The target is a bacterial VTC domain-containing protein: MALEYRNELKYVVSSRQIAILRNRIRPLMALDAHTGTKGKYTIRSVYFDDYRNICYLENADGTSPREKFRIRIYNADEKVIRLELKRKEGGKTHKDSCFLTFEQCQAFLTGEGMPCEDGYPPILQKFILKYRAERYRPKVIVEYEREPYVYKAGNVRVTFDTDIRSSNRVEAFFEKDLFARPVMPTGSHLMEVKYDEFLPDIIYNSLQADGLSQETFSKYYLCRRYNIGGVKKNGL

The starting design is a 69-residue minibinder: NDEEIKTMLRLLFIALFEADTDKEEAVKKLEDFMKKNGIDPDDVNVKIEYVDSGKGEIPVSLTVDFKDQ

The predicted pose of the binder on its target:
């Protein structure tokens, strides 16, 4: 099947800029009501990289990694677990995903892995093969609060990702009270803008009024580089 | 209990939204999730609202109402 790619723009934003932008986009975009009473949810992801750290090195050299694998849970809850593949080409992003059981996720977190079976979703089959052949292993947990907004024309999503933090304790992925160290300067957060073929002018203009400039940003790279206690990856 | 069920359904909805799951797939995944977790559809009304993105319908909100005891 043909892959569907979305455009993805990232901006480093202050708390004050978020407040201004929120007020501008709220009349135009629906706040995602599935967040309950807070308008946000917690995203916790564990990212995988091969034994050579190819995804990390590609970010360090200024090239986009072709593929990133992560396992993601929401509100620190084990009931819904997603394996995700994120692929970037020329500023566009494609995501593929499948659900995992708790036991499957634990097998990948502990180094045990899984035998490949023909009945598995293609993304899981691919991940199993990468896990074996290239020794993809969990490297870092990334956690943040997400406040999402949706606009139907152009399939636009604007998210404010706040309190971005990391933990090297990948074995603790399911701990409710995981300690994670902030990785952004105080008061600095991320705005992500995702859209299909075009970004409507009304949304674009609302985002440009603050003089924001697009930046290259990778939560994975930032969290790998910003190690608590100065712990370093070997020669990469 | 009702709060536990509501929490589980919201969690599933977040995952469907994050995955850009289309309406047909979202309905199937909701039904499978309720069966797996013993959530009786006679006890709860679950409504997902969608917007038309031009490439399909995208889930944007979840409403859960529990029926009379």
């Amino acid at each position: 099947m043909a892959l569907e790619y979305r455009n993805e723009l990232k901006y480093v934003v202050s708390s004050r800029q978020i407040a201004i932008l929120r007020n501008r986009i709220r009349p135009l975009m629906a706040l995602d009501a599935h967040t309950g009473t807070k308008g946000k949810y917690t995203i916790r992801s564990v990212y995988f990289d091969d034994y050579r750290n190819i995804c990390y090195l590609e970010n360090a050299d200024g090239t986009s990694p072709r593929e990133k694998f992560r396992i993601r849970i929401y509100n620190a809850d084990e009931k819904v677990i997603r394996l995700e593949l994120k692929r970037k080409e020329g500023g566009k992003t494609h995501k593929d995903s499948c659900f995992l059981t708790f036991e499957q996720c634990q097998a990948f977190l502990t180094g045990e892995g899984m035998p490949c079976e023909d009945g598995y979703p293609p993304i899981l089959q691919k991940f199993i093969l990468k896990y074996r052949a290239e020794r993809y292993r969990p490297k870092v947990i990334v956690e943040y609060e997400r406040e999402p907004y949706v606009y139907k024309a152009g399939n636009v999503r604007v998210t404010f990702d706040t309190d971005i933090r990391s933990s090297n304790r990948v074995e603790a992925f399911f701990e409710k009270d995981l300690f994670a160290r902030p990785v952004m300067p105080t008061g600095s957060h991320l705005m992500e803008v995702k859209y299909d073929e075009f970004l409507p002018d009304i949304i674009y203009n609302s985002l440009q009024a603050d003089g924001l400039s697009q930046e290259t940003f990778s939560k994975y790279y930032l969290c790998r580089r910003y190690n608590i206690g100065g712990v370093k990856k070997n020669g990469l | 209990n009702d709060e536990e069920i509501k929490t589980m359904l919201r969690l599933l909805f977040i995952a469907l939204f994050e995955a850009d799951t289309d309406k047909e797939e979202a309905v199937k995944k909701l039904e499978d999730f309720m069966k797996k977790n013993g959530i009786d559809p006679d006890d709860v009304n679950v409504k997902i609202e969608y917007v038309d993105s031009g490439k399909g319908e995208i889930p944007v909100s979840l409403t859960v109402d529990f029926k009379d005891q």

The site spans target strands carrying aromatic residues (Y41, Y74, F99) and arginines (R6, R72, R82, R146, R157), along with neighbouring loops. The binder lays its first helix across them. All structures and outcomes here are computed, so a gain or loss describes a predicted interface and not a measured affinity. Mutations are always in the binder.

## Variant 1

What follows from F17→K + A19→P + S61→P? Binder F17 rests against target P148, V150 and R157, while A19 and S61 only graze the surface.

Prediction: A large loss, with no reliable placement of the binder. Proline may distort the first helix, and lysine may be repelled by target R157.

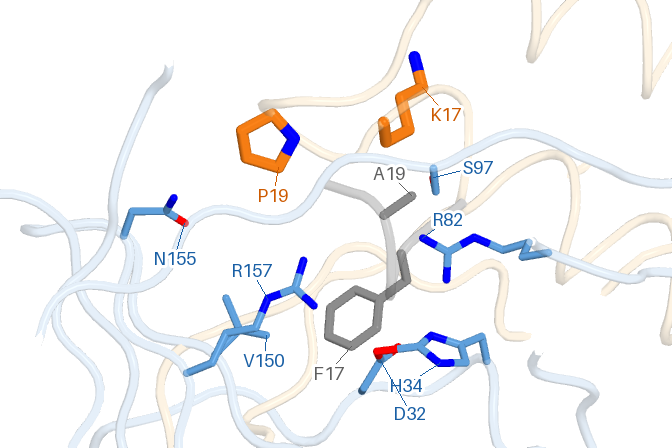
F17→K + A19→P, overlaid on the earlier pose near target R82, V150 and R157, with old side chains gray, new ones orange and target residues blue. The close-ups each come from a single predicted structure, whose polar contacts are dashed; some don't hold up in repeat predictions, and the text doesn't count them.

## Variant 2

How does L11→D + F13→N + D20→I fare? Binder L11 touches target Y74, D77 and V80, F13 has no regular partner, and D20 forms salt bridges with target R6 and R157.

Prediction: Much less likely to bind, by the model. The binder shifts, D11 sits near the negative target D77, and I20 meets target R82 and E84. Repulsion and the missing salt bridges probably both hurt.

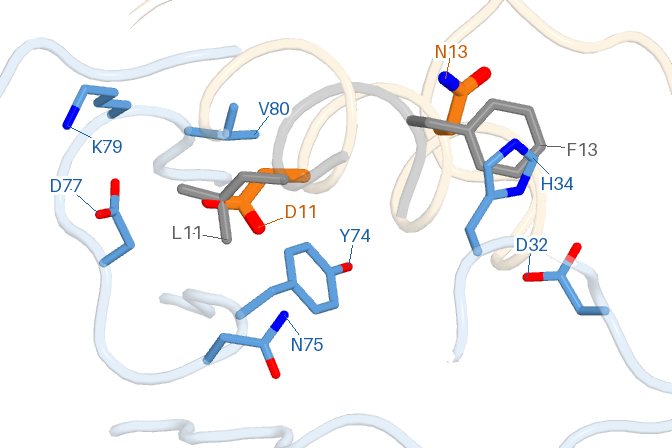
L11→D + F13→N near target H34, Y74, D77 and V80.

## Variant 3

What about L11→F + N37→E + I58→V? Binder L11 lies against target Y74, D77 and V80, N37 makes no lasting contact, and I58 touches target N155.

Prediction: The loss is large. E37 pairs with target K79, but F11 trades target Y74 for N75, and binder E18 loses its salt bridge to target R72. The bulkier ring may unseat the helix.

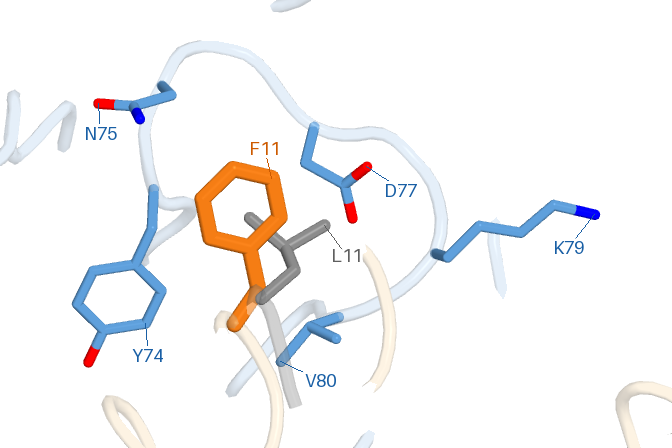
L11→F beside target Y74, N75, D77 and V80.

## Variant 4

Where does R10→Y + F17→L + S61→N lead? Binder R10 and S61 skim the target, while F17 covers target P148, V150 and R157.

Prediction: To a loss. Y10 and N61 find contacts along target H34 to G36, but L17 no longer reaches target P148 or V150. Leucine probably covers this nonpolar patch less well than a flat ring.

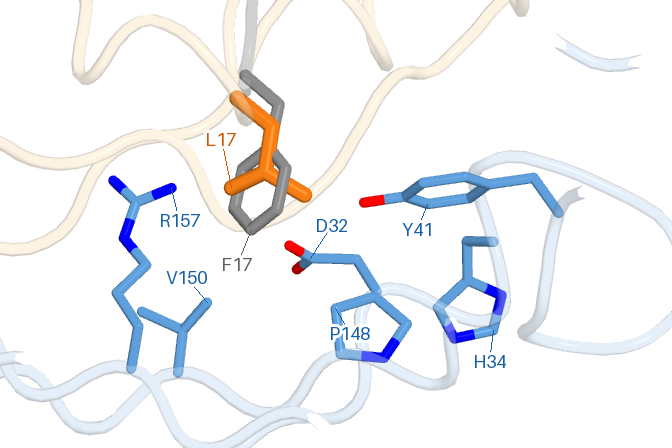
F17→L near target D32, P148, V150 and R157.

## Variant 5

What does M8→D + N45→D + I58→V do? Binder M8 leans on target K79, N45 has no regular partner, and I58 meets target N155.

Prediction: A gain, making this the current lead in place of the start. D8 forms a salt bridge with target K79, which plausibly outweighs the nearby negative charge of target D77. D45 stays unengaged, and V58 only brushes target N155.

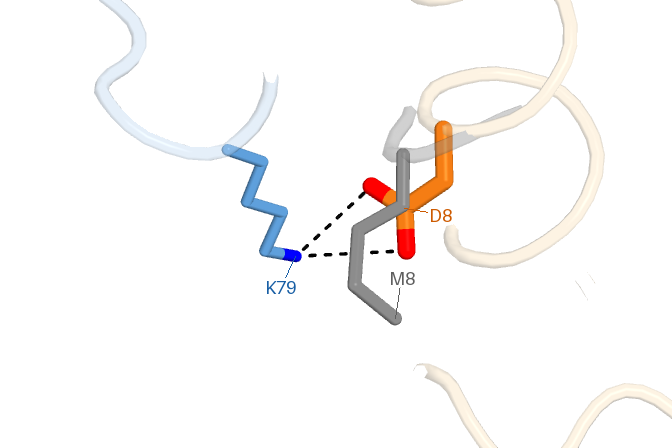
M8→D beside target K79.

## Variant 6

How does F13→A + F17→M + E18→H compare? In the current lead, F13 touches target H34 and F17 covers its nonpolar patch. E18 lies against target Y41 and Y74, hydrogen-bonds to the former and pairs with target R146.

Prediction: Binding is far less likely, and the model settles on no dependable pose. Removing two aromatic rings and a well-connected acid may leave the helix too little to hold on with.

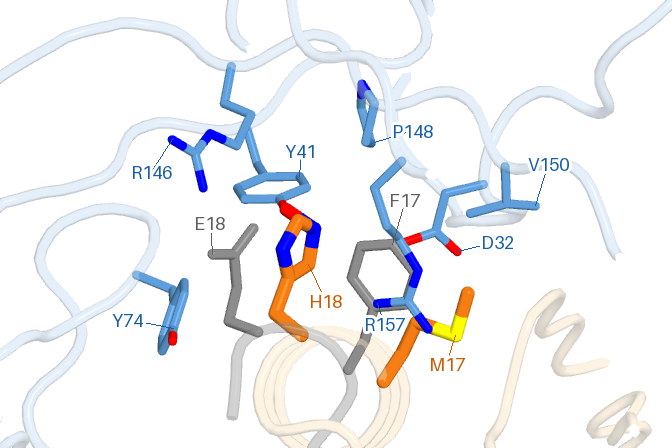
E18→H + F17→M near target Y41, Y74, R146 and V150.

## Variant 7

What comes of A15→S + D20→E + G54→I? Binder A15 touches target Y74 and R82, D20 pairs with target R6 and R157, and G54 has no lasting contact.

Prediction: More likely to bind, so all three mutations join the current lead. S15 hydrogen-bonds to target R82. The longer E20 keeps its salt bridges and adds a hydrogen bond to target N155. I54 settles against target R6 and D196, with a backbone hydrogen bond to the latter. Any of these could contribute.

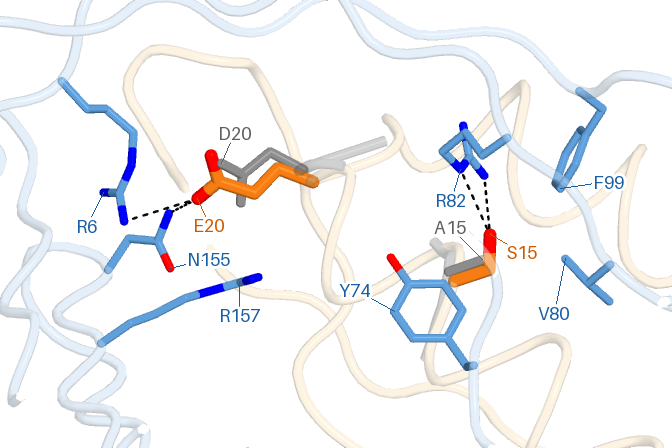
D20→E + A15→S among target R6, Y74, R82, N155 and R157.

## Variant 8

What happens with T21→D + K55→R + V64→I? Binder T21 grazes target R82, K55 touches target R6, and V64 has no regular partner.

Prediction: A large loss, with no trustworthy pose. The old contacts do not explain why such modest substitutions cost so much.

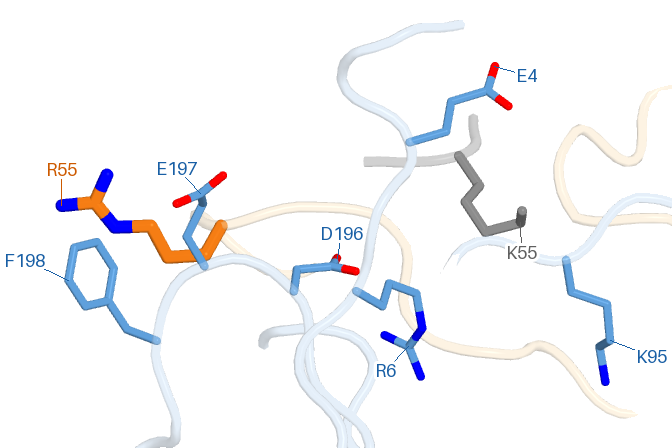
K55→R, overlaid on the earlier pose near target E4, R6, D196 and E197.

## Variant 9

How does S15→K + E20→S + I54→M turn out? Binder S15 hydrogen-bonds to target R82, E20 bridges target R6 and R157, and I54 rests on target R6 and D196.

Prediction: Far less likely to bind, and the model cannot place it reliably. Adding a positive charge while removing a negative one probably suits this arginine-rich surface poorly.

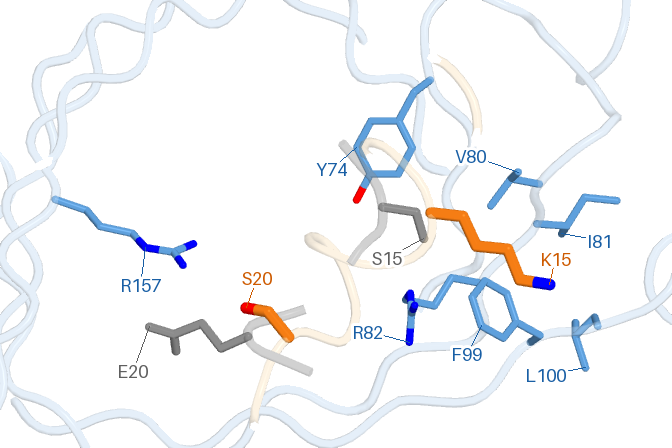
S15→K + E20→S, overlaid on the earlier pose near target Y74, R82 and R157.

## Variant 10

What is the effect of K29→Y + S53→N + L62→R? Binder K29 touches target F99, S53 hydrogen-bonds to target N155 and D196, and L62 skims target A33 and H34.

Prediction: A large loss. Y29 still meets target F99 and R62 gains a backbone hydrogen bond to target H34, but N53 lacks the serine's hydrogen bonds. Binder S15 also loses its bond to target R82, so weaker polar anchoring may be responsible.

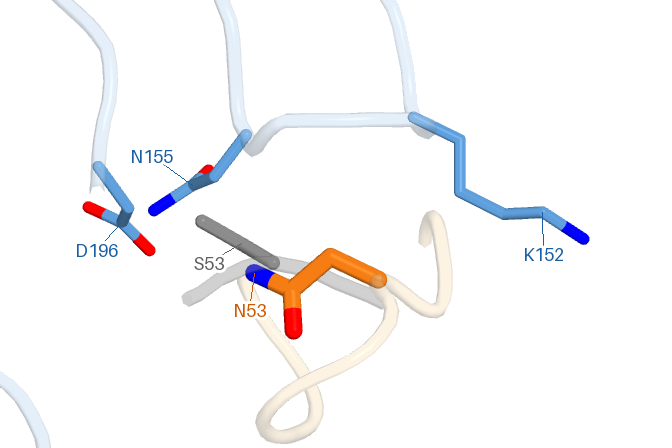
S53→N near target K152, N155 and D196, with the old binder overlaid on the new pose.

## Variant 11

What about R10→L + F13→T + L16→A? Binder F13 rests on target H34, while R10 and L16 make only glancing contacts.

Prediction: Binding becomes much less likely. L10 now touches target H34, which T13 hardly reaches. These small contact changes do not explain the size of the loss, though smaller side chains might loosen the binder's own packing.

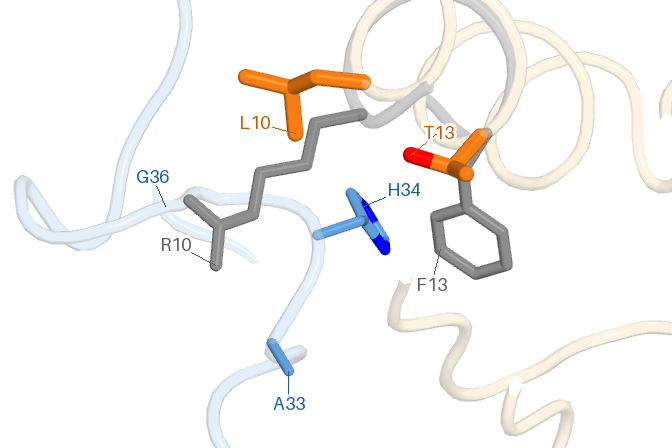
R10→L + F13→T beside target A33, H34 and G36.

## Variant 12

How does R10→T + S15→W + I54→E fare? Binder R10 is peripheral, S15 sits against target Y74 and R82, and I54 contacts target R6 and D196.

Prediction: The model gives a large loss. W15 spreads across target Y74, V80, R82, C98 and F99, but neighbouring helix contacts disappear and E54 disengages. Tryptophan may crowd the interface, and target D196 may repel the glutamate.

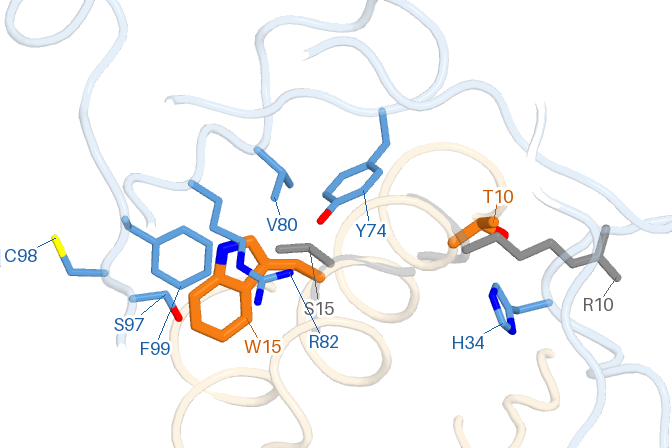
S15→W + R10→T near target H34, Y74, R82 and F99.

## Variant 13

Where does I14→V + S15→T + F17→L take the design? Binder I14 touches target Y41 and Y74, S15 bonds to target R82, and F17 covers target H34, P148, V150 and R157.

Prediction: To a large loss. V14 keeps its partners, but T15 lacks the hydrogen bond and L17 retains only target R157, whose salt bridge to binder E20 breaks. The fit along this helix seems sensitive to exact shape.

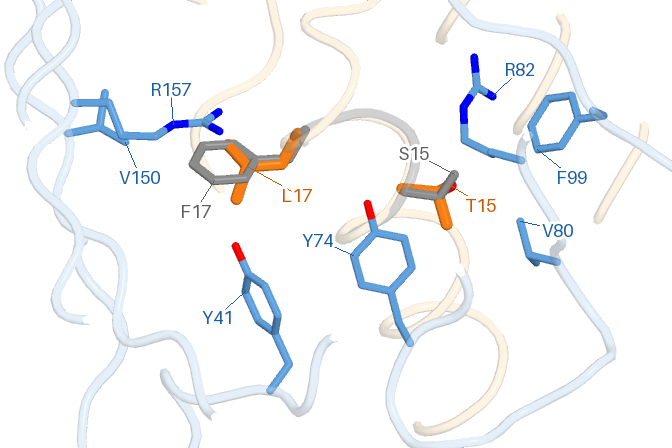
F17→L + S15→T near target Y74, R82, V150 and R157.

## Variant 14

What does F13→T + K29→I + P59→W change? Binder F13 touches target H34, K29 touches target F99, and P59 makes a backbone hydrogen bond to target R157.

Prediction: This one is much less likely to bind. T13 and I29 keep their partners, but target R157 loses both that backbone bond and its salt bridge with binder E20. Tryptophan may disturb the arrangement around this arginine.

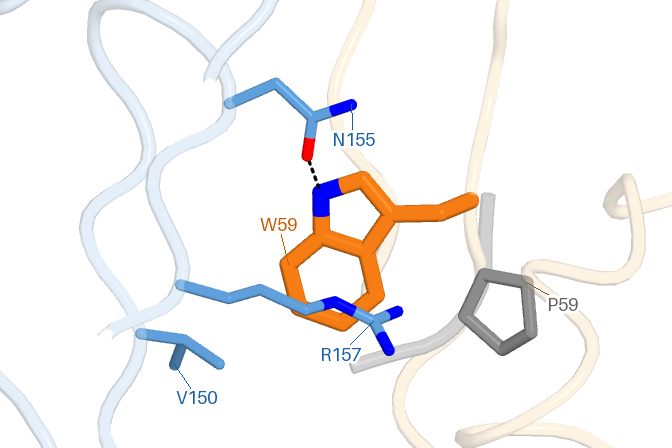
P59→W near target V150, N155 and R157, with the old binder overlaid on the new pose.

## Variant 15

What follows from T21→D + D22→L + K55→R? Binder T21 grazes target R82, D22 has no regular partner, and K55 lies against target R6.

Prediction: A gain, and this becomes the current lead. D21 forms a salt bridge with target R82, a plausible benefit, while R55 moves to target E4 and L22 stays unengaged. Variant 8 shares T21→D + K55→R, so V64→I may hurt there, or D22→L may help here. The contacts cannot tell us which.

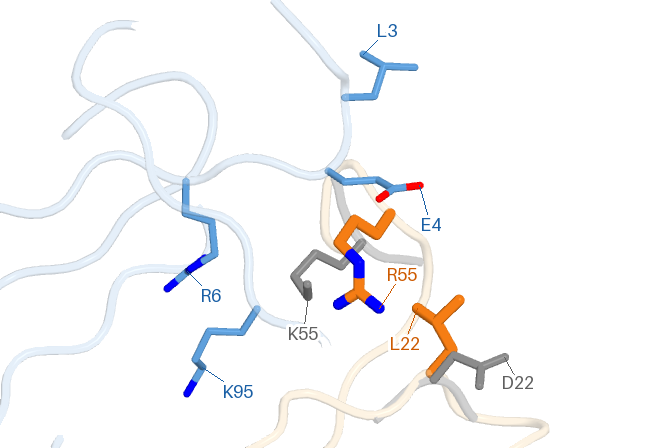
K55→R + D22→L with target L3, E4, R6 and K95.

## Variant 16

How does L12→Y + D21→T + V27→E compare? Binder L12 touches target V80, D21 pairs with target R82, and V27 makes no lasting contact.

Prediction: Less likely to bind. Y12 extends to target F99, but target R82 loses its salt bridge and its hydrogen bond with binder S15. The extra aromatic contact apparently does not compensate.

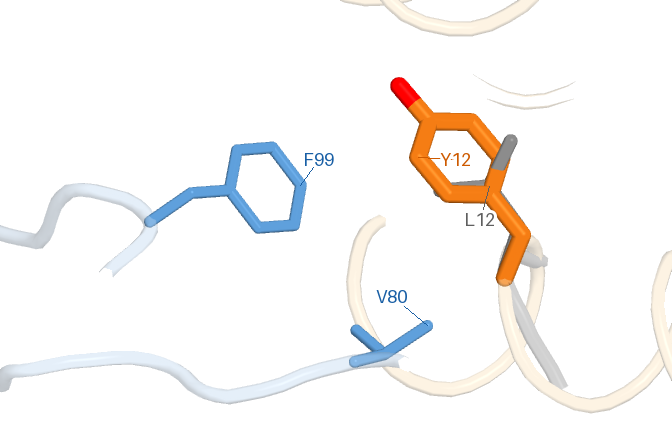
L12→Y beside target V80 and F99.

## Variant 17

What comes of D8→S + F17→R + S61→K? Binder D8 pairs with target K79, F17 covers target P148, V150 and R157, and S61 is unengaged.

Prediction: A loss. S8 replaces the salt bridge with a hydrogen bond. R17 pairs with target D32 but leaves the nonpolar patch and sits near the positive target R157, probably a poor exchange.

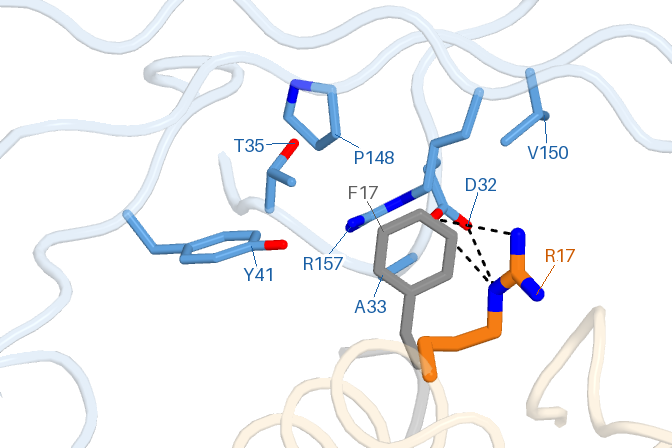
F17→R near target D32, P148, V150 and R157.

## What the target wants

Variant 15 is the best design, a large predicted gain over the start: NDEEIKTDLRLLFISLFEAEDLKEEAVKKLEDFMKKNGIDPDDVDVKIEYVDSIRGEVPVSLTVDFKDQ

It carries the mutations of variants 5, 7 and 15, and its interface is modelled with confidence.

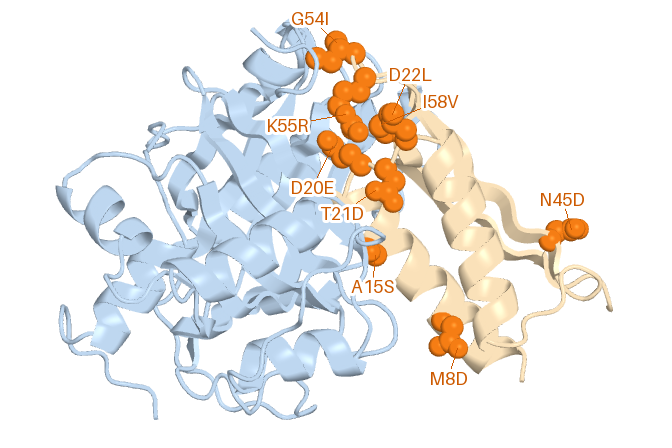
The final complex, with the target pale blue, the binder pale orange and side chains that differ from the start as orange spheres.

Because mutations always come in groups, preferences at single positions are inferences. The predictions favor a nonpolar face on the binder's first helix: L11 and I14 against target Y74, and F17 over target P148 and V150. Position 15 appears to need a small residue, with serine able to bond to target R82.

Around that face, they favor acids facing the target's positive charges. Binder D8 meets target K79, E18 meets target R72 and R146, E20 meets target R6 and R157, and D21 meets target R82. Farther along the binder, they favor a small polar S53 by target N155, a hydrophobic I54 by target L3 and D196, and P59 with its backbone bond to target R157.

The predictions argue against replacing the binder's F17 ring, putting proline at position 19, adding bulk at 15 or 59, or placing an acid at 11 or 54, beside the target's own acids. New contacts seldom appear to make up for breaking an existing bond to one of the target's arginines.